The target is an MmcQ/YjbR family DNA-binding protein from Pedobacter.

Target sequence: MKAINFNPVDFEPVRQIALQFPDASDSLSHYDTPSIKIKKNLLCRLHENGEWLAVRTDFESRERFLEEYPESCFITPHYKDYPYICLYINSYSRELLKEVLETGFKAITAKKKK

Starting nanobody, numbered sequentially rather than by an antibody scheme: QVQLQESGGGLVQPGSSLRLSCAASGFTFSNYYMHWVRQAPGKGPEWVSIISPREGVANYATSVKGRFSISRDNPSKTLYLQMNSLRPEDSAVYYCARKGDGSGSPAGGFEAYPYRGQGTQVTVSS

Folding the sequences together gives this model.
Amino acid sequence: MKAINFNPVDFEPVRQIALQFPDASDSLSHYDTPSIKIKKNLLCRLHENGEWLAVRTDFESRERFLEEYPESCFITPHYKDYPYICLYINSYSRELLKEVLETGFKAITAKKKK
Amino acid sequence: QVQLQESGGGLVQPGSSLRLSCAASGFTFSNYYMHWVRQAPGKGPEWVSIISPREGVANYATSVKGRFSISRDNPSKTLYLQMNSLRPEDSAVYYCARKGDGSGSPAGGFEAYPYRGQGTQVTVSS
């Protein structure tokens, strides 16, 4: 159905930023794709098609990222009702990646404390 | 050597459609995100659209969303832009583009798109 075709090196920028967060750990998701979790909650994964990162957000921040960075950020219909955003592998800056990952960390830790 | 050649521009009336093409060579086309960028006279470059290498997942600048459609044919190494409901503000030179290494690079400028063709002129005139 979907092609499984990813390069693990594309996840290295995520690791360099996200492993600094409290309770962050490297993991492998379905199809052995790289991911980062905060405890047991998924923060970010490389998609098995190799063309984007899927990153946890909150819906308000997602709308802002989609409006401000349409060349880097998008969603698929699959994510319409889930608080995730997609980043094209070749089109984000390190600064944007850091901001999106920090937003996801806050969303995970705030939801957990609810 | 990376080469990109745009074609399909022209002079049209508002409301018309045009389809731009871009022939690519000198790199593995199916491995690269492709973009359209445009520049109107006396203005800075404006990003128009992106398409992913194999899944064809596209996005657009707000100014063209709903009217323009990007596509690619990887076997023929060709990128397309279907432009519908053209407006005078769409008048520009349109470039087919590939990003360079994006580490720390500014978004939106031609410096972000070191690989682009000569461009094709689109003029929408009432």

Nothing here has been measured: every structure and every effect on binding is a model's prediction.

## Variant 1: A58Y and K99Y

The binder's Ala58, in CDR2, grazes target Tyr88, while Lys99, in CDR3, brushes target Asn90 and Ser91. With A58Y and K99Y, the binder is predicted to bind far less avidly. The model finds no convincing placement for it, perhaps because there is too little room for the added rings. The starting design remains the reference, the best so far, on which each variant is built.

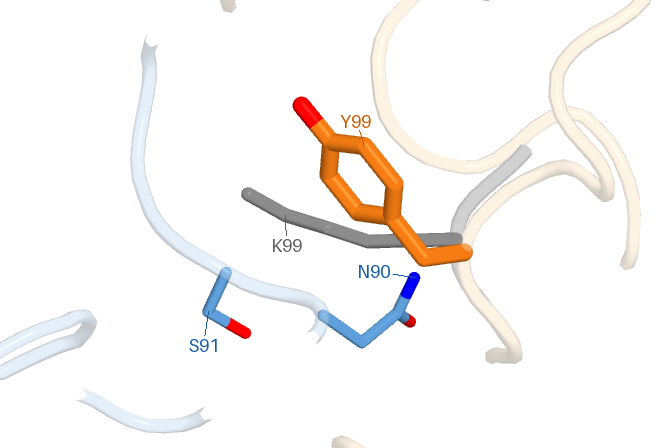
K99Y is overlaid on the reference pose near target Asn90 and Ser91, with the old side chain gray, the new one orange and target residues blue. Each close-up shows one of several predicted models, with close polar atoms joined by dashes; the discussion ignores those that don't recur across predictions.

## Variant 2: G56S and K99W

Gly56 in CDR2 only just reaches target Glu51, and Lys99 lies at the edge of target Asn90 and Ser91. When G56S and K99W are modeled, the complex is severely destabilized, with no reliable pose. Both variants with a ring at position 99 have now fared badly, which hints at crowding, although each carries a second replacement.

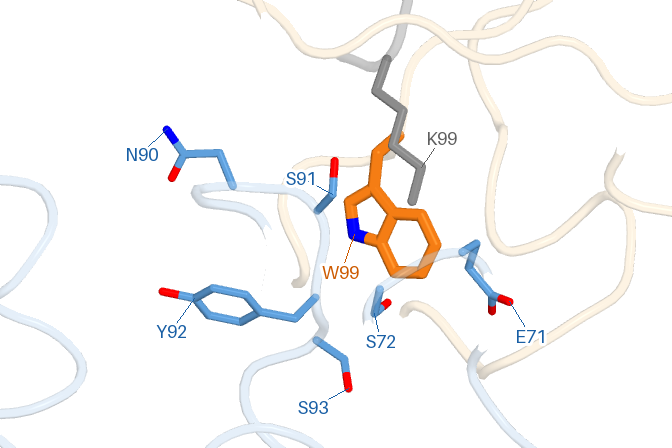
K99W is shown with target Asn90, Ser91, Tyr92 and Ser93.

## Variant 3: E55V and G108K

Glu55 in CDR2 rests against target Asn49 and Glu51, and its backbone hydrogen bonds to the latter. Gly108 in CDR3 has no lasting contact. Together, E55V and G108K strengthen predicted binding, and this variant becomes the reference.

Val55 keeps the same contacts, Lys108 finds no steady partner, and binder Arg54 loses both its hydrogen bond to target Asn49 and its salt bridge to target Glu51. The contacts don't explain the gain, though a more positive binder might suit this acidic patch.

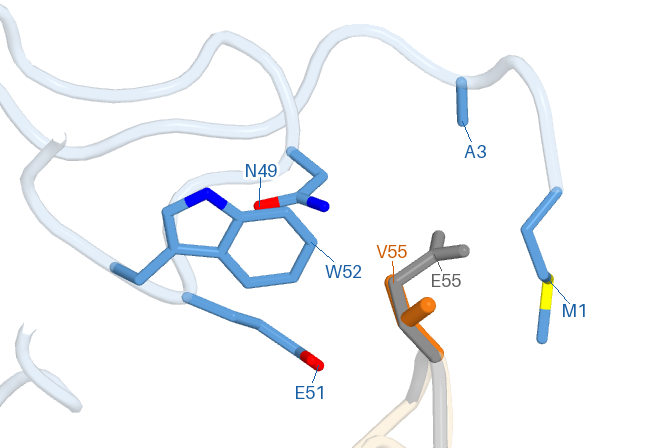
E55V is shown beside target Asn49, Glu51 and Trp52.

## Variant 4: Y33F and I50N

Tyr33 in CDR1 hydrogen bonds to the target backbone at Glu51 and Ile89, and leans on target Tyr88 and Ile89. Ile50 in CDR2 meets the same Tyr88. In the Y33F and I50N variant, predicted recognition of the target is far poorer, and no clear pose emerges. Either losing the hydroxyl or putting a polar amide against the target's ring could be responsible.

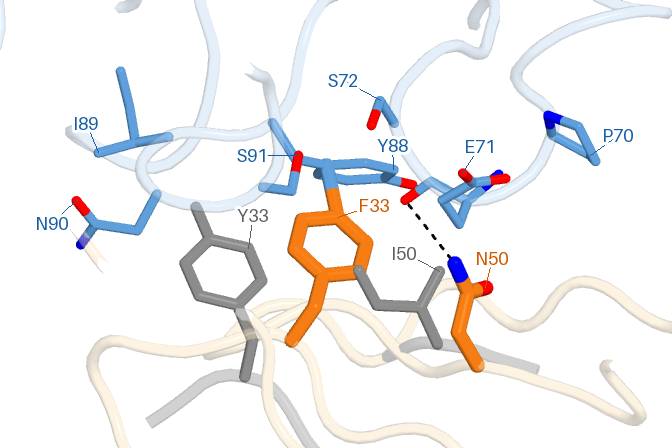
Y33F and I50N are shown with target Tyr88, Ile89 and Asn90.

## Variant 5: V55E and S105E

Val55 touches target Asn49 and Glu51, while Ser105 in CDR3 skims target Tyr92 and Ser93. The pairing of V55E and S105E is worth a look, because it impairs predicted binding. Glu55 makes the same contacts as valine, and Glu105 has no steady partner. The cost may come from adding negative charge near a site that already has several glutamates.

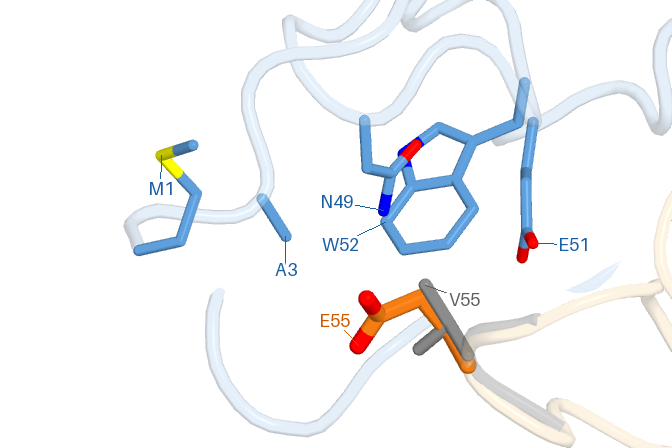
V55E is shown beside target Asn49, Glu51 and Trp52.

## Variant 6: Y33I and I50H

The binder's Tyr33 and Ile50 both lie against target Tyr88, with Tyr33 also bonding to the target backbone. With Y33I and I50H, the binder is expected to bind much less avidly. It cannot be placed with confidence, plausibly because a shorter side chain at 33 and a polar ring at 50 disrupt that shared packing.

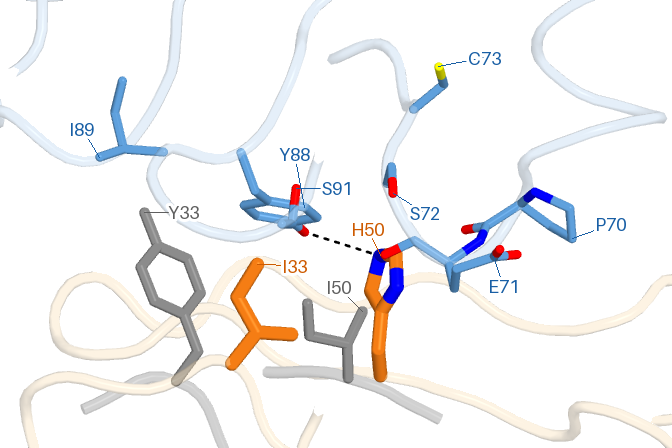
Y33I and I50H are shown with target Glu71, Tyr88 and Ile89.

## Variant 7: N59Q and G102A

Asn59 in CDR2 hydrogen bonds to the target backbone at Pro70 and Cys73, and meets target Tyr88 through packing and a bond from its own backbone. Gly102 in CDR3 grazes target Asn90. When N59Q and G102A are modeled, the complex is greatly destabilized and has no dependable pose. Glutamine keeps the amide, but its extra carbon may push that group past its backbone partners. Ala102 could also contribute.

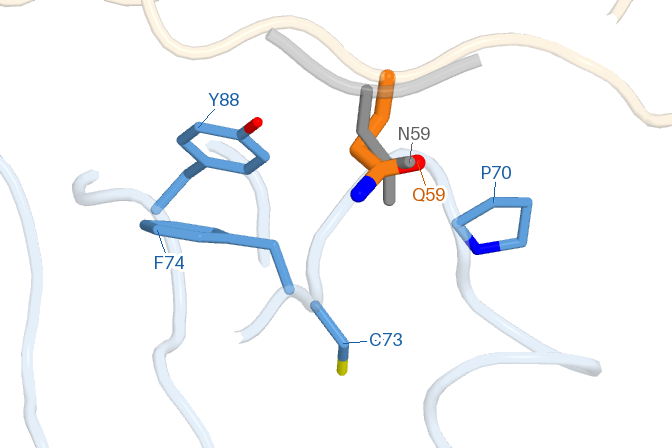
N59Q is shown among target Pro70, Cys73, Phe74 and Tyr88.

## Variant 8: Y33R and P53K

Tyr33 bonds to the backbone of target Glu51 and Ile89, and Pro53 in CDR2 sits against that same glutamate. Y33R with P53K sharply weakens predicted binding, leaving no credible pose. Positive charges look attractive beside a glutamate, but these long, flexible side chains probably cannot reproduce the fit of the rings they replace.

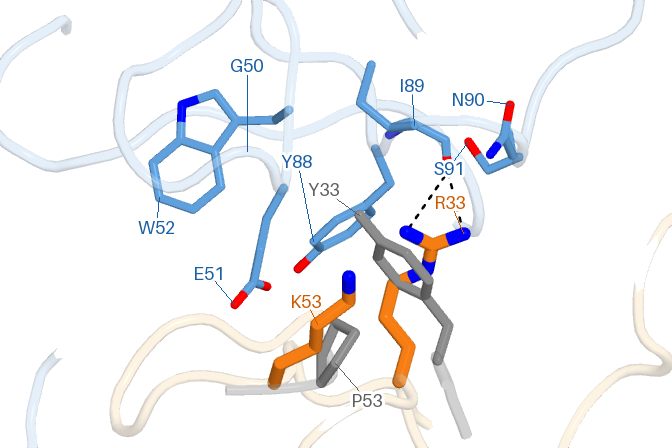
Y33R and P53K are shown with target Glu51, Trp52, Tyr88 and Ile89.

## Variant 9: Y33L and I50M

These replacements again change Tyr33, with its bonds to the target backbone, and Ile50, its partner against target Tyr88. In the Y33L and I50M variant, modeled recognition is poorer.

Both new side chains still reach target Tyr88, and Leu33 touches target Ser91, but the tyrosine's hydrogen bonds are gone. Binder Arg54 regains its links to target Asn49 and Glu51. However, the backbones of binder Val57 and Asn59 lose their bonds to target Tyr88, and Asn59 releases target Cys73. Hydrophobic replacements seem to preserve docking here while shifting CDR2.

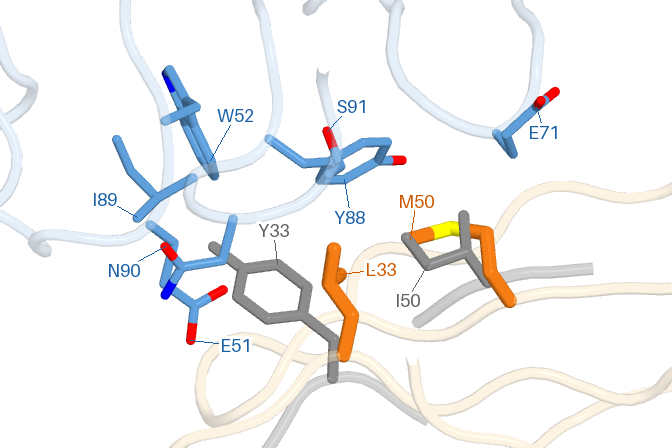
Y33L and I50M are shown with target Glu51, Tyr88 and Ser91.

## Variant 10: S52K and R54Y

In CDR2, the Ser52 side chain and the Arg54 backbone both hydrogen bond to target Glu51. S52K with R54Y deserves attention, because it badly impairs computed binding. There is no trustworthy pose to inspect, but lysine is likely too long for the space where serine holds the glutamate. The effect of Tyr54 cannot be separated out.

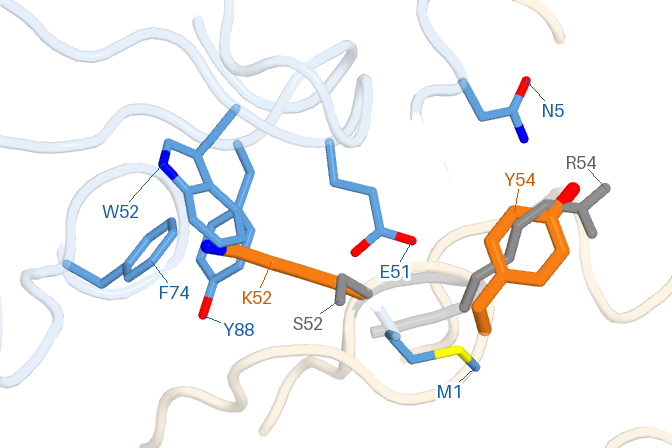
S52K and R54Y are overlaid on the reference pose near target Asn5, Glu51 and Trp52.

## Variant 11: Y33F and V55E

Tyr33 uses its hydroxyl to bond to the target backbone at Glu51 and Ile89, and Val55 lies against target Asn49 and Glu51. With Y33F and V55E, the binder is predicted to bind more avidly. This becomes the reference, carrying Phe33, Lys108 and the original Glu55.

Phe33 nestles against target Glu51, Tyr88, Ile89 and Asn90. Glu55 keeps valine's contacts, and binder Arg54 recovers its bond to the backbone of target Asn49. The hydroxyl appears dispensable, which points to I50N as the likelier problem in variant 4. Likewise, suspicion in variant 5 shifts toward S105E.

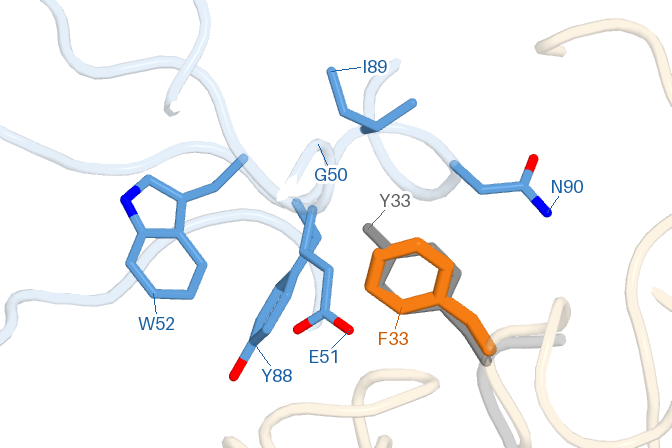
Y33F is shown among target Glu51, Tyr88, Ile89 and Asn90.

## Variant 12: I50F and S105R

Ile50 presses on target Tyr88, and Ser105 lightly brushes target Ser93. When I50F and S105R are modeled, the complex is strongly destabilized, with no settled arrangement. Phenylalanine is hydrophobic too, so its broad, rigid shape may be the trouble, although Arg105 could share the blame.

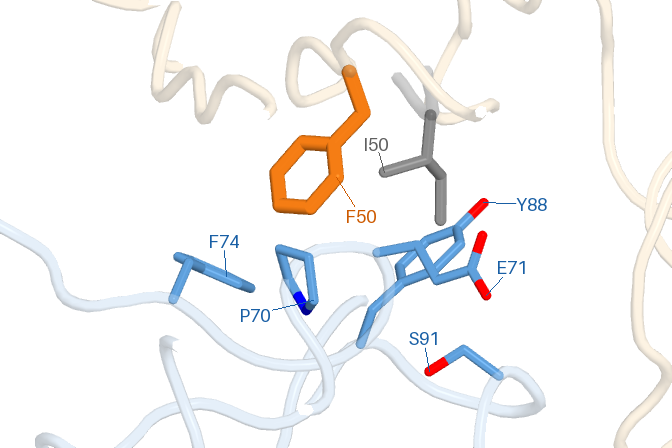
I50F is shown with target Pro70, Glu71, Phe74 and Tyr88.

## Variant 13: S52N and S105D

Ser52 touches and hydrogen bonds to target Glu51, while Ser105 is only just in contact with target Ser93. S52N with S105D greatly weakens predicted binding, and the pose becomes uncertain. As in variant 10, a larger residue at 52 may not fit beside the glutamate. The new charge at 105 is another candidate.

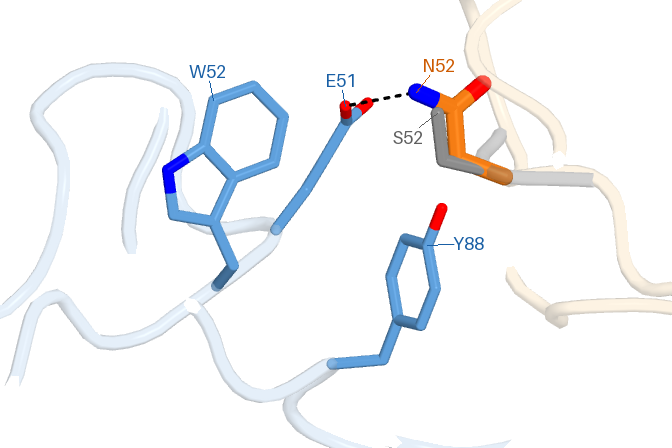
S52N is shown beside target Glu51, Trp52 and Tyr88.

## Variant 14: I50G and V57M

Ile50 contacts target Tyr88, and Val57 in CDR2 tucks against an aromatic cluster of target Trp52, Phe74 and Tyr88. In the I50G and V57M variant, computed recognition is far poorer, with no well-defined complex. Removing one side chain and lengthening the other probably spoils the hydrophobic center of the interface.

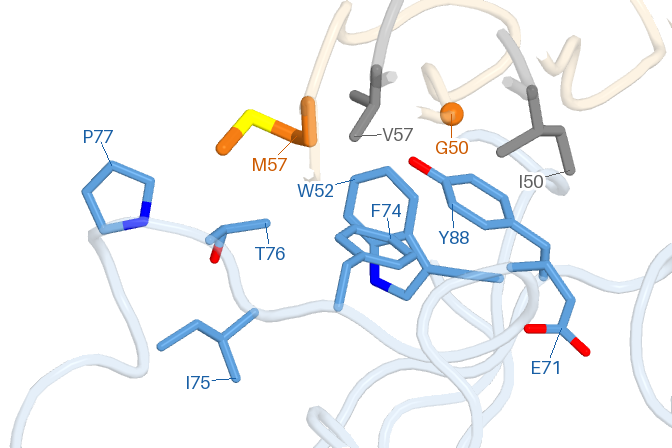
I50G and V57M are shown with target Trp52, Phe74 and Tyr88.

## Variant 15: I50Y and P106K

Ile50 sits against target Tyr88, and Pro106 in CDR3 skims target Ser93. I50Y with P106K is worth a look, because it severely impairs predicted binding. The model again offers no reliable placement. Lys106 may play a part, but histidine, phenylalanine and tyrosine at 50 have all accompanied large losses, suggesting that rings fit poorly there.

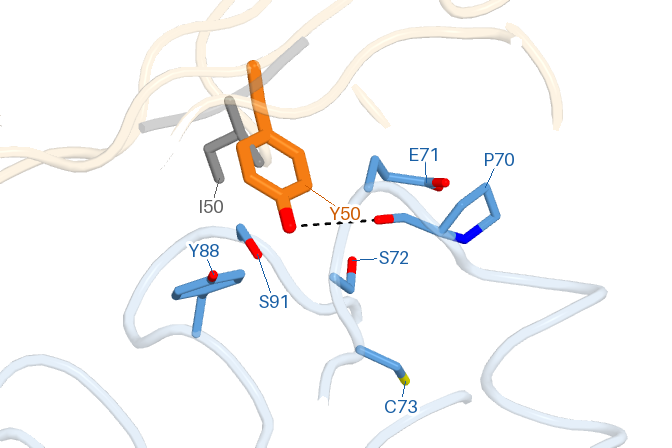
I50Y is shown with target Pro70, Glu71, Tyr88 and Ser91.

## Variant 16: F33P and P106S

Phe33 contacts target Glu51, Tyr88, Ile89 and Asn90, whereas Pro106 hardly reaches target Ser93. With F33P and P106S, the binder is predicted to bind more avidly, and both replacements enter the reference.

Pro33 touches only target Asn90, but Ser106 gains a hydrogen bond to target Glu95. Binder His35 now bonds to target Ser91, and binder Lys99 settles against that serine. Binder Ser52 shifts its packing from target Glu51 to Tyr88, which binder Asn59 no longer leans on. A smaller residue at 33 may let the target loop sit closer while serine anchors CDR3, though neither replacement is tested alone.

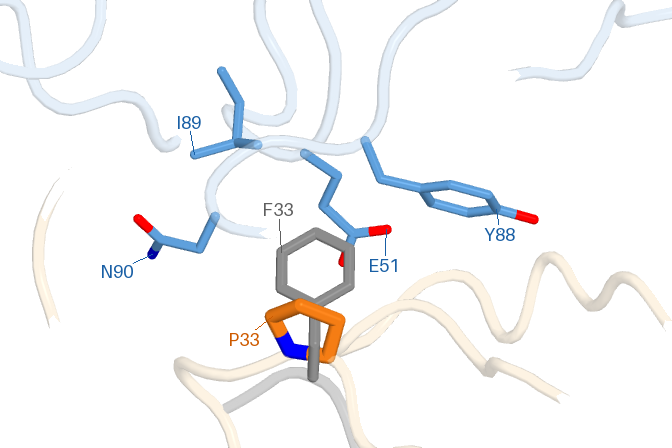
F33P is shown among target Glu51, Tyr88, Ile89 and Asn90.

## Variant 17: K99R and S105D

Lys99 now rests on target Ser91, and Ser105 grazes target Tyr92, Ser93 and Arg94. When K99R and S105D are modeled, the stability of the complex is essentially unaffected, so the reference stays.

Arg99 keeps lysine's contact, as suits a similar side chain, and Asp105 remains peripheral. Binder Ser103 loses its contacts with target Asn90 and Tyr92, and binder Ser106 its bond to target Glu95, so these may not be essential. Tolerance of Asp105 here also makes S52N the likelier cause in variant 13.

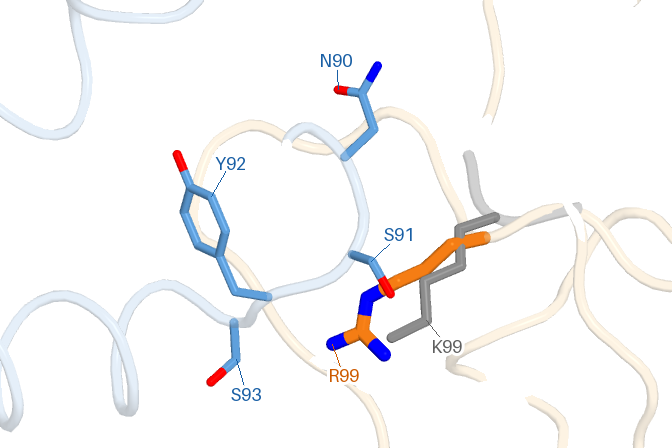
K99R is shown beside target Asn90, Ser91, Tyr92 and Ser93.

## Variant 18: P33Q and N59L

Pro33 touches target Asn90, while Asn59 lies on target Pro70 and bonds to the target backbone there and at Cys73. P33Q with N59L drastically weakens predicted binding, and no convincing pose remains. Leucine is close to asparagine in size but cannot form its side-chain hydrogen bonds. That is a plausible cause, though Gln33 may add to it.

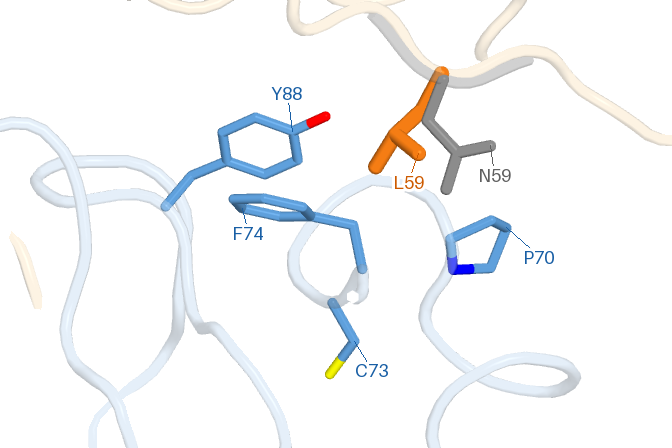
N59L is overlaid on the reference pose near target Pro70, Cys73, Phe74 and Tyr88.

## What the predictions favor

The best design is variant 16, which carries Y33P, P106S and G108K relative to the start and is predicted to bind far better.

Final sequence: QVQLQESGGGLVQPGSSLRLSCAASGFTFSNYPMHWVRQAPGKGPEWVSIISPREGVANYATSVKGRFSISRDNPSKTLYLQMNSLRPEDSAVYYCARKGDGSGSSAKGFEAYPYRGQGTQVTVSS

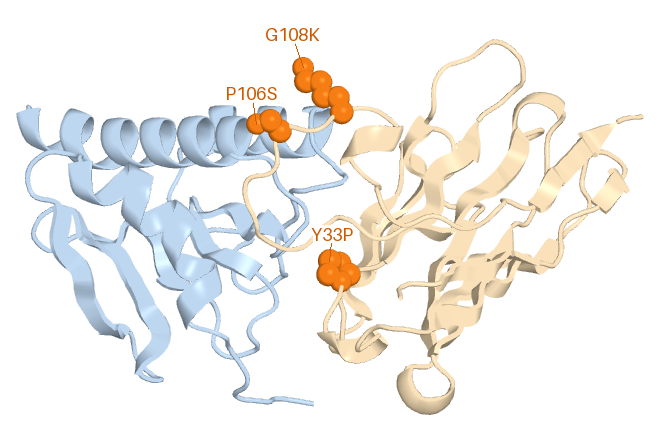
The final complex is shown with the target pale blue, the binder pale orange and the side chains that differ from the start as orange spheres.

CDR2 carries much of the modeled interface. The predictions favor medium-sized aliphatic side chains at binder positions 50 and 57, with isoleucine against target Tyr88 and valine against target Trp52, Phe74 and Tyr88. Short polar residues flank this center. Binder Ser52 holds target Glu51, helped by the backbone at 54 and 55 and a salt bridge from binder Arg54. Binder Asn59 bonds to the target backbone at Pro70 and Cys73, while framework Trp47 covers target Pro70 and Glu71.

At binder position 33, the better designs have proline or phenylalanine, with no apparent need for a hydroxyl. The target stretch from Asn90 to Glu95 is met by binder His35, a long basic residue at 99, and the small Ser103, Gly104 and Ser106. The hydrogen bonds of those two serines seem more negotiable than those of CDR2.

Because every replacement comes paired with another, the warnings are inferences. Still, the predictions argue against rings at binder positions 50 and 99, glycine or a polar residue at 50, larger side chains at 52, and giving up the length or the amide of Asn59.